# Designing a minibinder for an archaeal ACT domain

A tryptophan near the target's C-terminus lies at one edge of a site that runs across helices and strands. The target is an ACT domain-containing protein from the TACK group, and the binder is a 91-residue helical minibinder. All structures and outcomes here are model predictions, untested by experiment.

Target sequence: MINLLGVVARLTMDGKRYALITALGRDRPGLIAGLTTAVAEVGGNIEDLDEVVMRGVFVMNMLVSLEGSTSLDELRSHVVKRGEELGLKVEVYDPQEQGWMQ

Starting binder: DREVRLFLYTWQTLQLIEYAANNPDYQEFLDVLFLHLAGLIKRTERPEDNIRYAYERLTPELRERFAAALREQGFSEEEVRRLFAKFDAEQ

Predicted structure:
Amino acid sequence: MINLLGVVARLTMDGKRYALITALGRDRPGLIAGLTTAVAEVGGNIEDLDEVVMRGVFVMNMLVSLEGSTSLDELRSHVVKRGEELGLKVEVYDPQEQGWMQ
Amino acid sequence: DREVRLFLYTWQTLQLIEYAANNPDYQEFLDVLFLHLAGLIKRTERPEDNIRYAYERLTPELRERFAAALREQGFSEEEVRRLFAKFDAEQ
């Protein structure tokens, strides 16, 4: 059985702040580059990225760490705005603040 | 950490599914989201545990789409039926 508290504890054991980013929309050139650039622009480090295109639909999951003073809200605002410009639905999650720990 | 990432992505994809199911503009993406979910689960060390996790968080209507996606990703129809019946009994 998956232990959600254990998952979050393992993720944050290194003291880094993490954010989960997901994106959804119609596929077209430049989506990964646009999103990863937006993350880098606010000082995020891309720890892992998983992307698939199926039936013309782009789906991406990304794990980002924030090593500077950048807040999760700053990351969310910047990346969501960039996603809108790319035609993508983007959501940003804080794994420590999600209700899955309950 | 690979299993941690796959679980987090499974969770993220379930959040997208809930959003798409409740937003008419995104309902066309539901089948691809379920295919992605099934593909993520297939990559885990313990697919049955992750199928259970997703199943418990889906409505009966959405569970039918999930079953179809699991079959498309290579789970047999018999295995999917067995798992879903097992999970129903656990409720």

Each candidate is compared with the baseline, the best design so far. Residues belong to the binder unless marked as the target's.

## Helix 1 and the surrounding contacts

Problem: How does L8->V + Y9->V + Y19->Q, all in helix 1, fare?

Solution: It ranks far worse. V8 keeps target L20 and W100 but loses target V7 and L11. V9 gives up tyrosine's hydrogen bonds to target D48, and Q19 trades target K89 for a hydrogen bond to target Y93. Lost packing may matter, but no replacement is isolated.

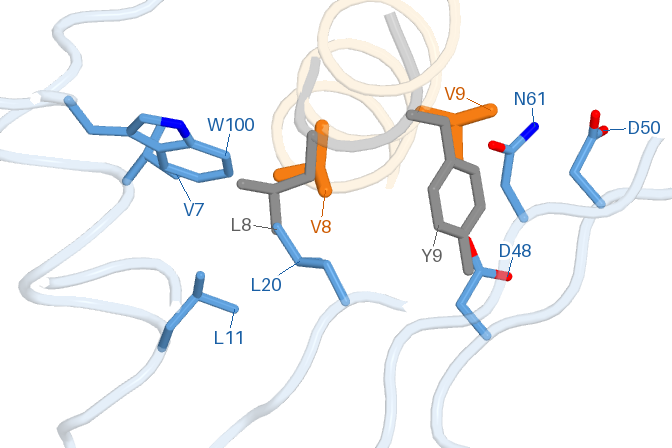
Y9->V and L8->V with target L20, D48 and N61; old side chains are gray, new ones orange and target residues blue. Here and below, any dashes link polar atoms that lie close in one sampled model; the text follows the consensus of the predictions, so the two can differ.

Problem: What follows from V4->L + D31->F + Y53->R, in helices 1, 2 and 3?

Solution: Predicted affinity falls sharply. L4 still meets target R10, while F31 and R53 lose their predecessors' faint contacts. The binder shifts, and Q12 loses its hydrogen bond to target N61.

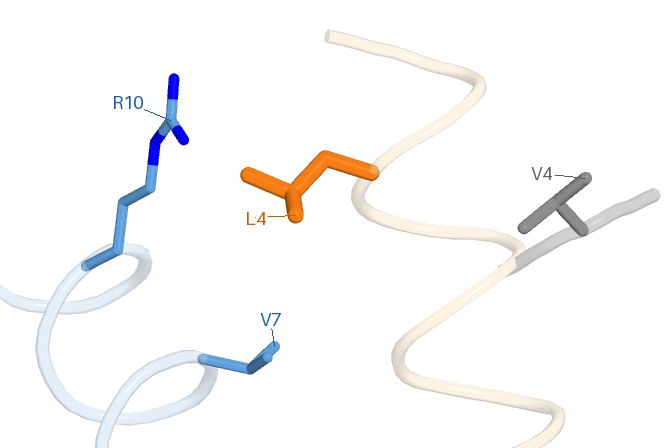
V4->L near target V7 and R10, with the old binder laid onto the new pose.

Problem: Where does W11->D + Y19->D + L33->W, in helices 1 and 2, rank?

Solution: Far below the baseline. W11 lay against target L20, Y93, Q98 and W100, whereas D11 reaches only target L4. D19 leaves target K89, and W33 exchanges target V59 for target T22. Charge beside a largely nonpolar patch is one plausible cost.

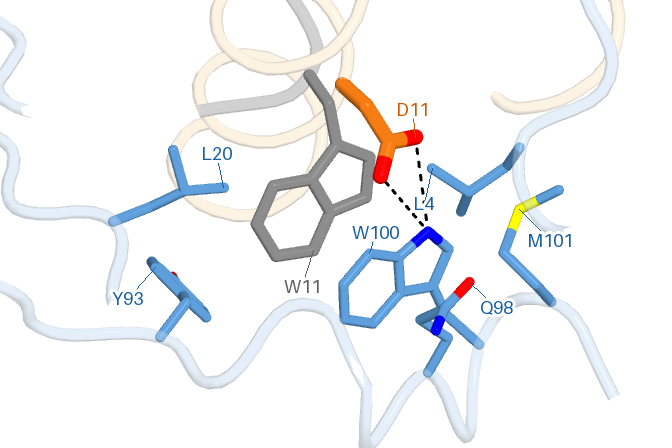
W11->D with target L4, L20, Y93 and W100.

Problem: What is the effect of Y9->I + Q12->W + V32->D, in helices 1 and 2?

Solution: It is predicted to be very damaging. I9 retains only target D50. W12 fills space by target L20 and T22 but lacks glutamine's hydrogen bonds. D32 forms a salt bridge with target R55 while losing target V57, so a new charge pair does not guarantee improvement.

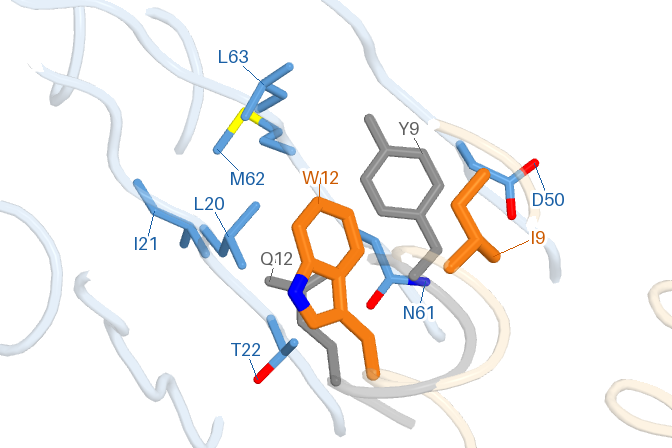
Q12->W and Y9->I with target T22, D50 and N61.

Problem: How does Y53->E alone, in helix 3, compare?

Solution: It ranks worse. Tyrosine grazed target L4, and glutamate instead meets target M1. These contacts explain little, though an acid may suit this nonpolar corner poorly.

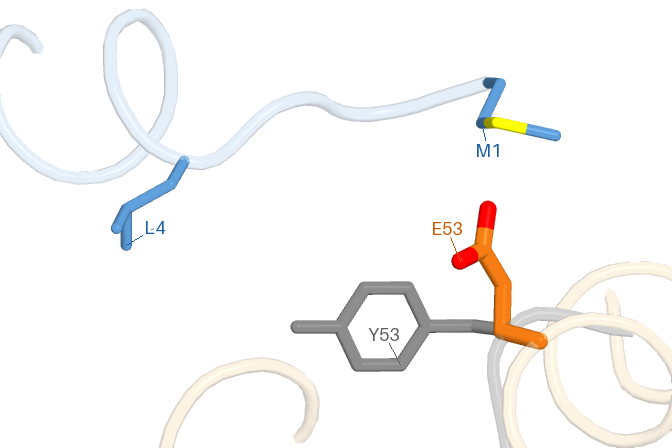
Y53->E with target M1 and L4.

Problem: What does W11->L + Y26->K + L40->Q, in helices 1 and 2, do?

Solution: It is predicted to be tolerated, and the baseline stays. L11 keeps a smaller nonpolar contact with target W100 and M101. K26 loses target K89, while Q40 hydrogen-bonds to target D50 and N61. Gains and losses may cancel.

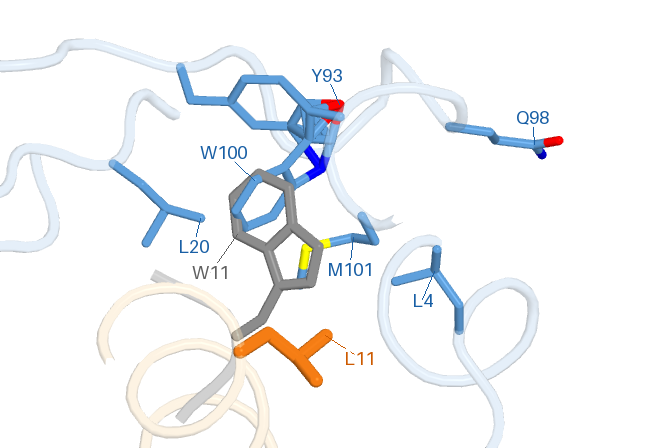
W11->L with target L20, W100 and M101.

## Across the target's strands and helix

Problem: How does R5->Y + Y9->N + F29->Y, in helices 1 and 2, rank?

Solution: It ranks better and becomes the baseline. Y5 still lies against target D48 and L63, without arginine's salt bridge. N9 keeps only target N61, and Y29 covers target L24, G25 and V57. The contacts do not explain the gain, but the starting salt bridge and tyrosine hydrogen bonds to target D48 appear dispensable.

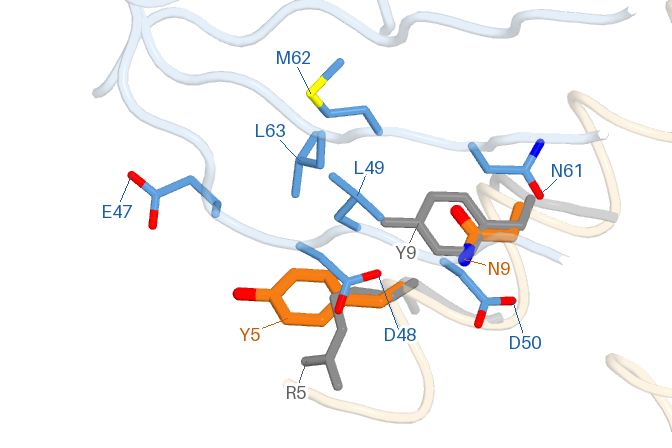
Y9->N and R5->Y with target D48, N61 and L63.

Problem: What happens with D1->E + Y29->W + L40->Y, at the N-terminus and in helix 2?

Solution: It scores far below the baseline, with no reliable binding arrangement predicted. D1 had paired with target R10, Y29 had covered target L24, and L40 had skirted target D50. Larger rings might crowd the interface, but the cause is unresolved.

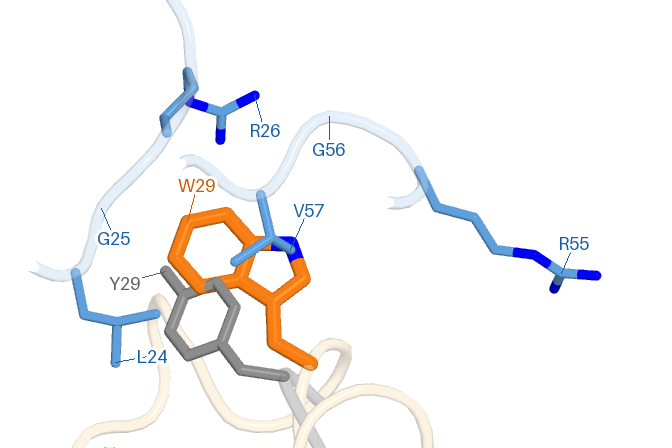
Y29->W with target L24, G25 and V57.

Problem: How does D1->G + L8->V + E72->R, at the N-terminus and in helices 1 and 4, compare?

Solution: Predicted affinity holds level. Salt bridges to target R10 and R55 disappear, and R72 puts like charge beside the latter. V8 keeps only target L20, while F7 and W11 gain target W100, perhaps compensating. Neither salt bridge seems essential.

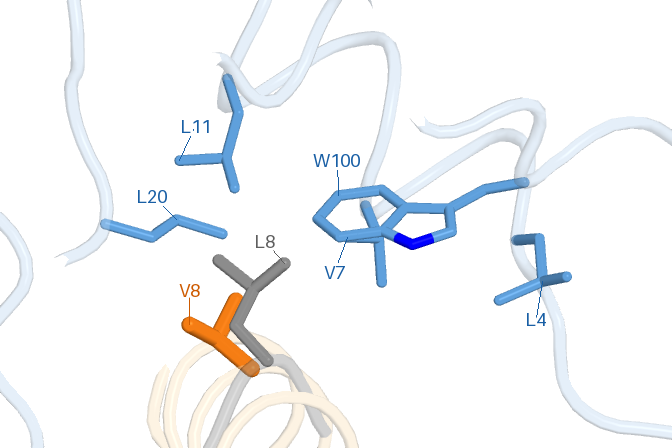
L8->V with target V7, L11, L20 and W100.

Problem: What does L35->R, in helix 2, change?

Solution: It is predicted to be harmless, without displacing the baseline. Arginine's long carbon chain preserves leucine's contact with target M54. Its charge sits near target R55 at no evident net cost.

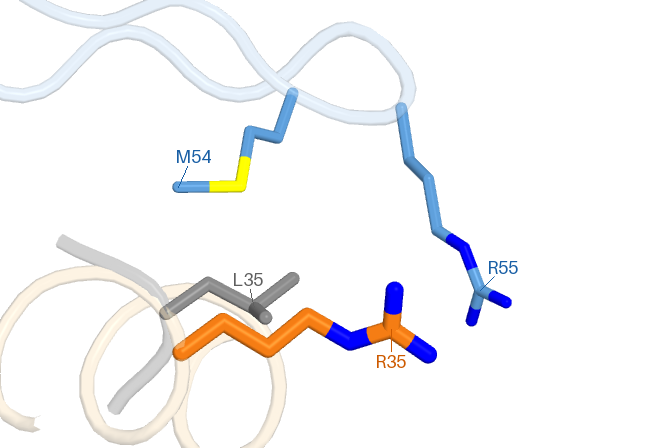
L35->R with target M54 and R55.

Problem: Where does F7->L + L8->F + L16->E, all in helix 1, rank?

Solution: It ranks worse. L7 keeps target I2 but loses target N3, L4 and V7. F8 adds target W100, while E16 retains target T22 and loses target L24. Reduced nonpolar coverage at positions 7 and 16 may outweigh the addition.

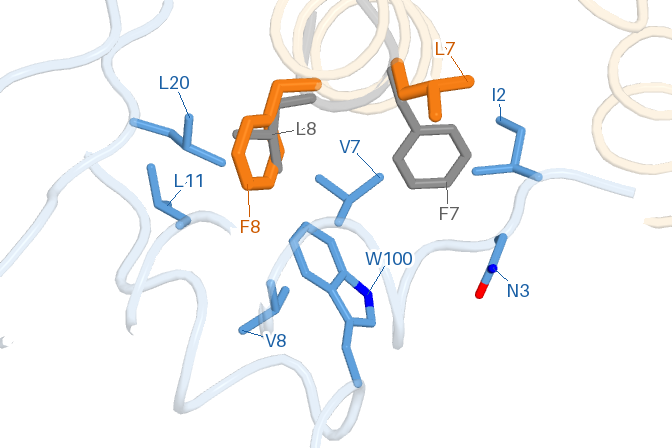
L8->F and F7->L with target I2, V7, L20 and W100.

Problem: How does V4->I, in helix 1, fare?

Solution: It scores level with the baseline. Both branched side chains meet target V7, R10 and L11, so the extra carbon apparently adds little.

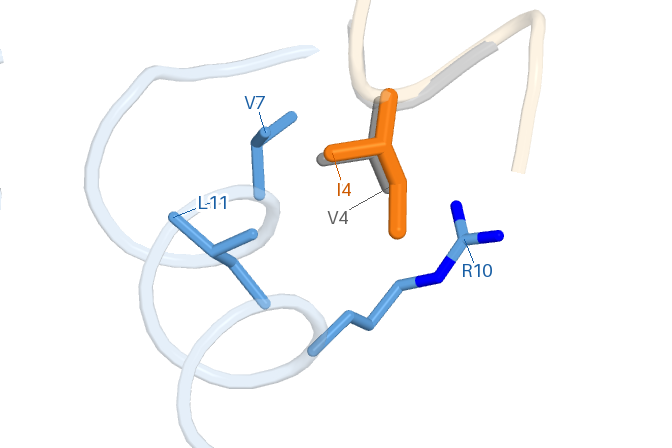
V4->I with target V7, R10 and L11.

Problem: What follows from F7->I + Y29->N + H36->N, in helices 1 and 2?

Solution: Predicted affinity falls. I7 loses target N3 and L4, and N29 loses target G25. N36 only brushes target V52, M54 and V59, without histidine's hydrogen bond to target N61. Removing these rings probably thins the packing, though their separate roles are unknown.

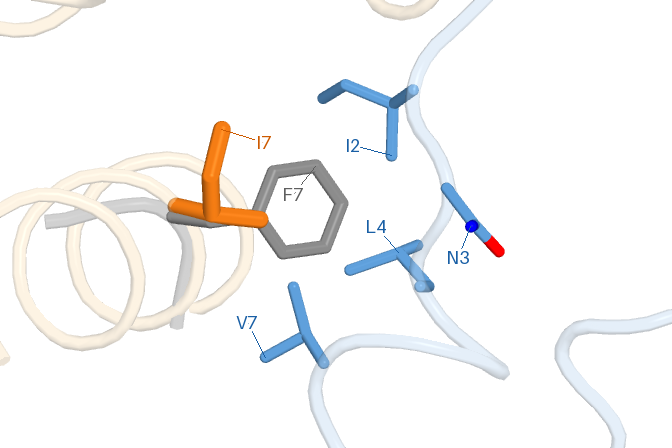
F7->I with target I2, N3, L4 and V7.

## The central sheet and its margins

Problem: What is the effect of Q12->L, in helix 1?

Solution: Predicted affinity rises, and this candidate becomes the baseline. Glutamine touched target L20 and T22 and hydrogen-bonded to the backbone of target I21. Leucine drops that bond but nestles among target L20, I21, T22, N61 and Y93. A compact nonpolar group seems to suit this hollow, and Y5 also gains a hydrogen bond to target R10.

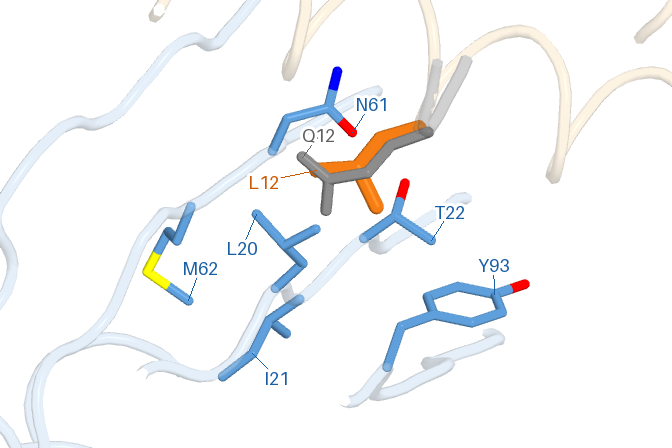
Q12->L with target L20, I21, T22, N61 and Y93.

Problem: How does F7->L + L8->V + L40->R, in helices 1 and 2, compare?

Solution: It is predicted to be very harmful. L7 and V8 both lose target W100, and V8 also loses target L11. R40 forms a salt bridge with target D50 as R43 loses its own. V8 was tolerated earlier with F7 present, so shrinking both neighbors may be the problem.

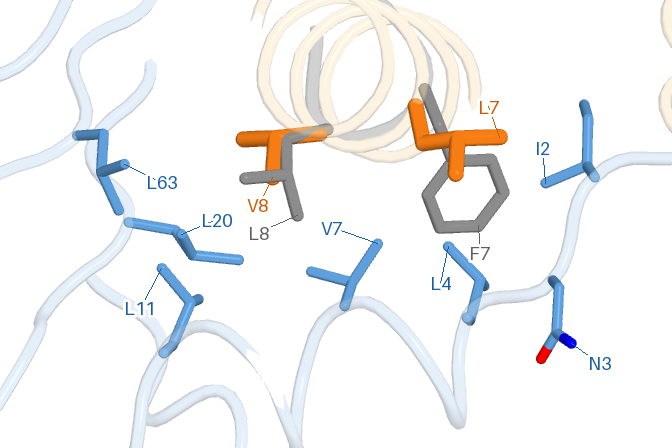
F7->L and L8->V with target L4, V7, L11 and L20.

Problem: What does Y26->W, in helix 2, do?

Solution: The ranking is essentially unchanged. Tryptophan keeps tyrosine's contact with target K89 and adds target L24, but extra surface at this margin brings no evident benefit.

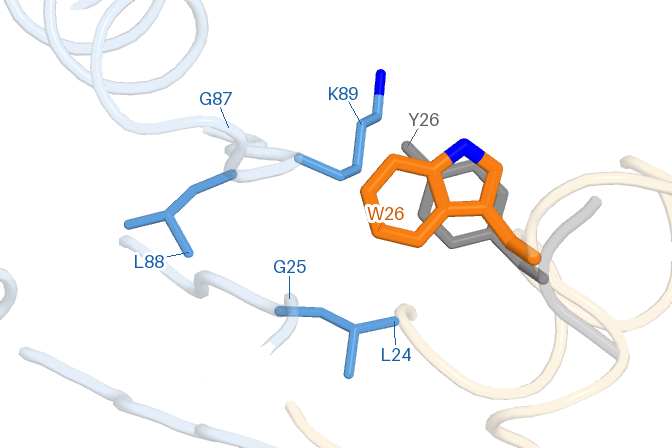
Y26->W with target L24 and K89.

Problem: Where does Y5->L + L12->Y + Y26->F, in helices 1 and 2, rank?

Solution: It scores below the baseline. L5 keeps target D48 but loses target L63 and the hydrogen bond to target R10. Y12 bonds to the backbone of target M62 but leaves target I21 and Y93, while F26 keeps target K89. Positions 5 and 12 are the likelier causes.

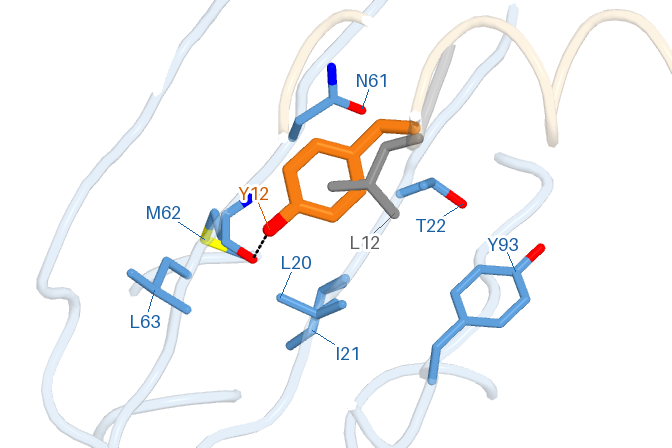
L12->Y with target I21, T22, M62 and Y93.

Problem: How does L40->V, in helix 2, fare?

Solution: It is predicted to be tolerated, and the baseline stays. Leucine only grazed target D50 and valine makes no lasting contact, so little seems to be lost.

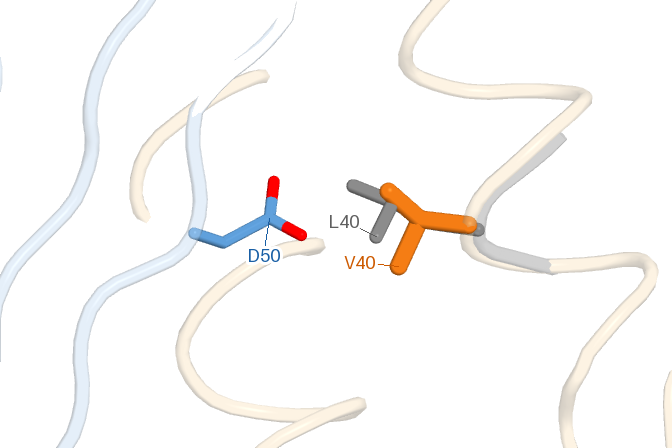
L40->V with target D50.

## What the target wants

The best design carries R5->Y + Y9->N + Q12->L + F29->Y. It ranks far better than the start, with a confidently predicted interface.

Final binder: DREVYLFLNTWLTLQLIEYAANNPDYQEYLDVLFLHLAGLIKRTERPEDNIRYAYERLTPELRERFAAALREQGFSEEEVRRLFAKFDAEQ

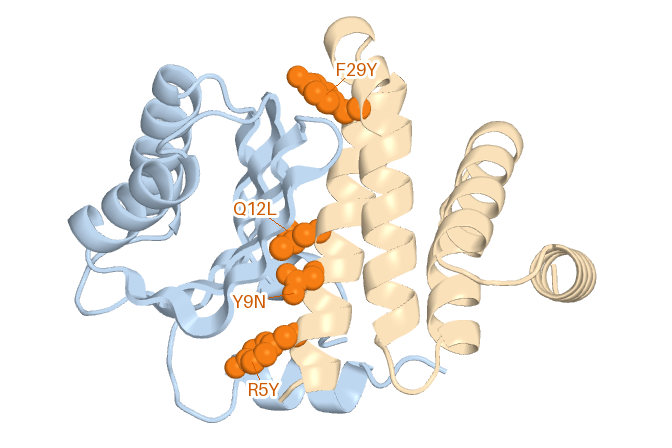
The whole final complex, with the target pale blue, the binder pale orange and changed side chains as orange spheres.

The predictions favor a largely nonpolar helix 1: F7, L8 and W11 around target W100, and leucine at position 12 against target L20 to T22. The leucine is the only isolated improvement. Y5, near target R10 and L63, and the small, polar N9, near target D48 and N61, are supported only jointly with Y29.

In helix 2, the predictions favor keeping Y29, V32, L33 and H36 over the target surface from L24 to V59. Positions 26 and 35 accept some variety, as does position 4 with isoleucine and position 40 with valine or glutamine.

They disfavor glutamate at position 53. With less certainty, because the replacements came in groups, they also disfavor shrinking F7, large rings at position 12, and acids at positions 11, 16 and 32. Overall, close nonpolar fit appears to count for more than added salt bridges.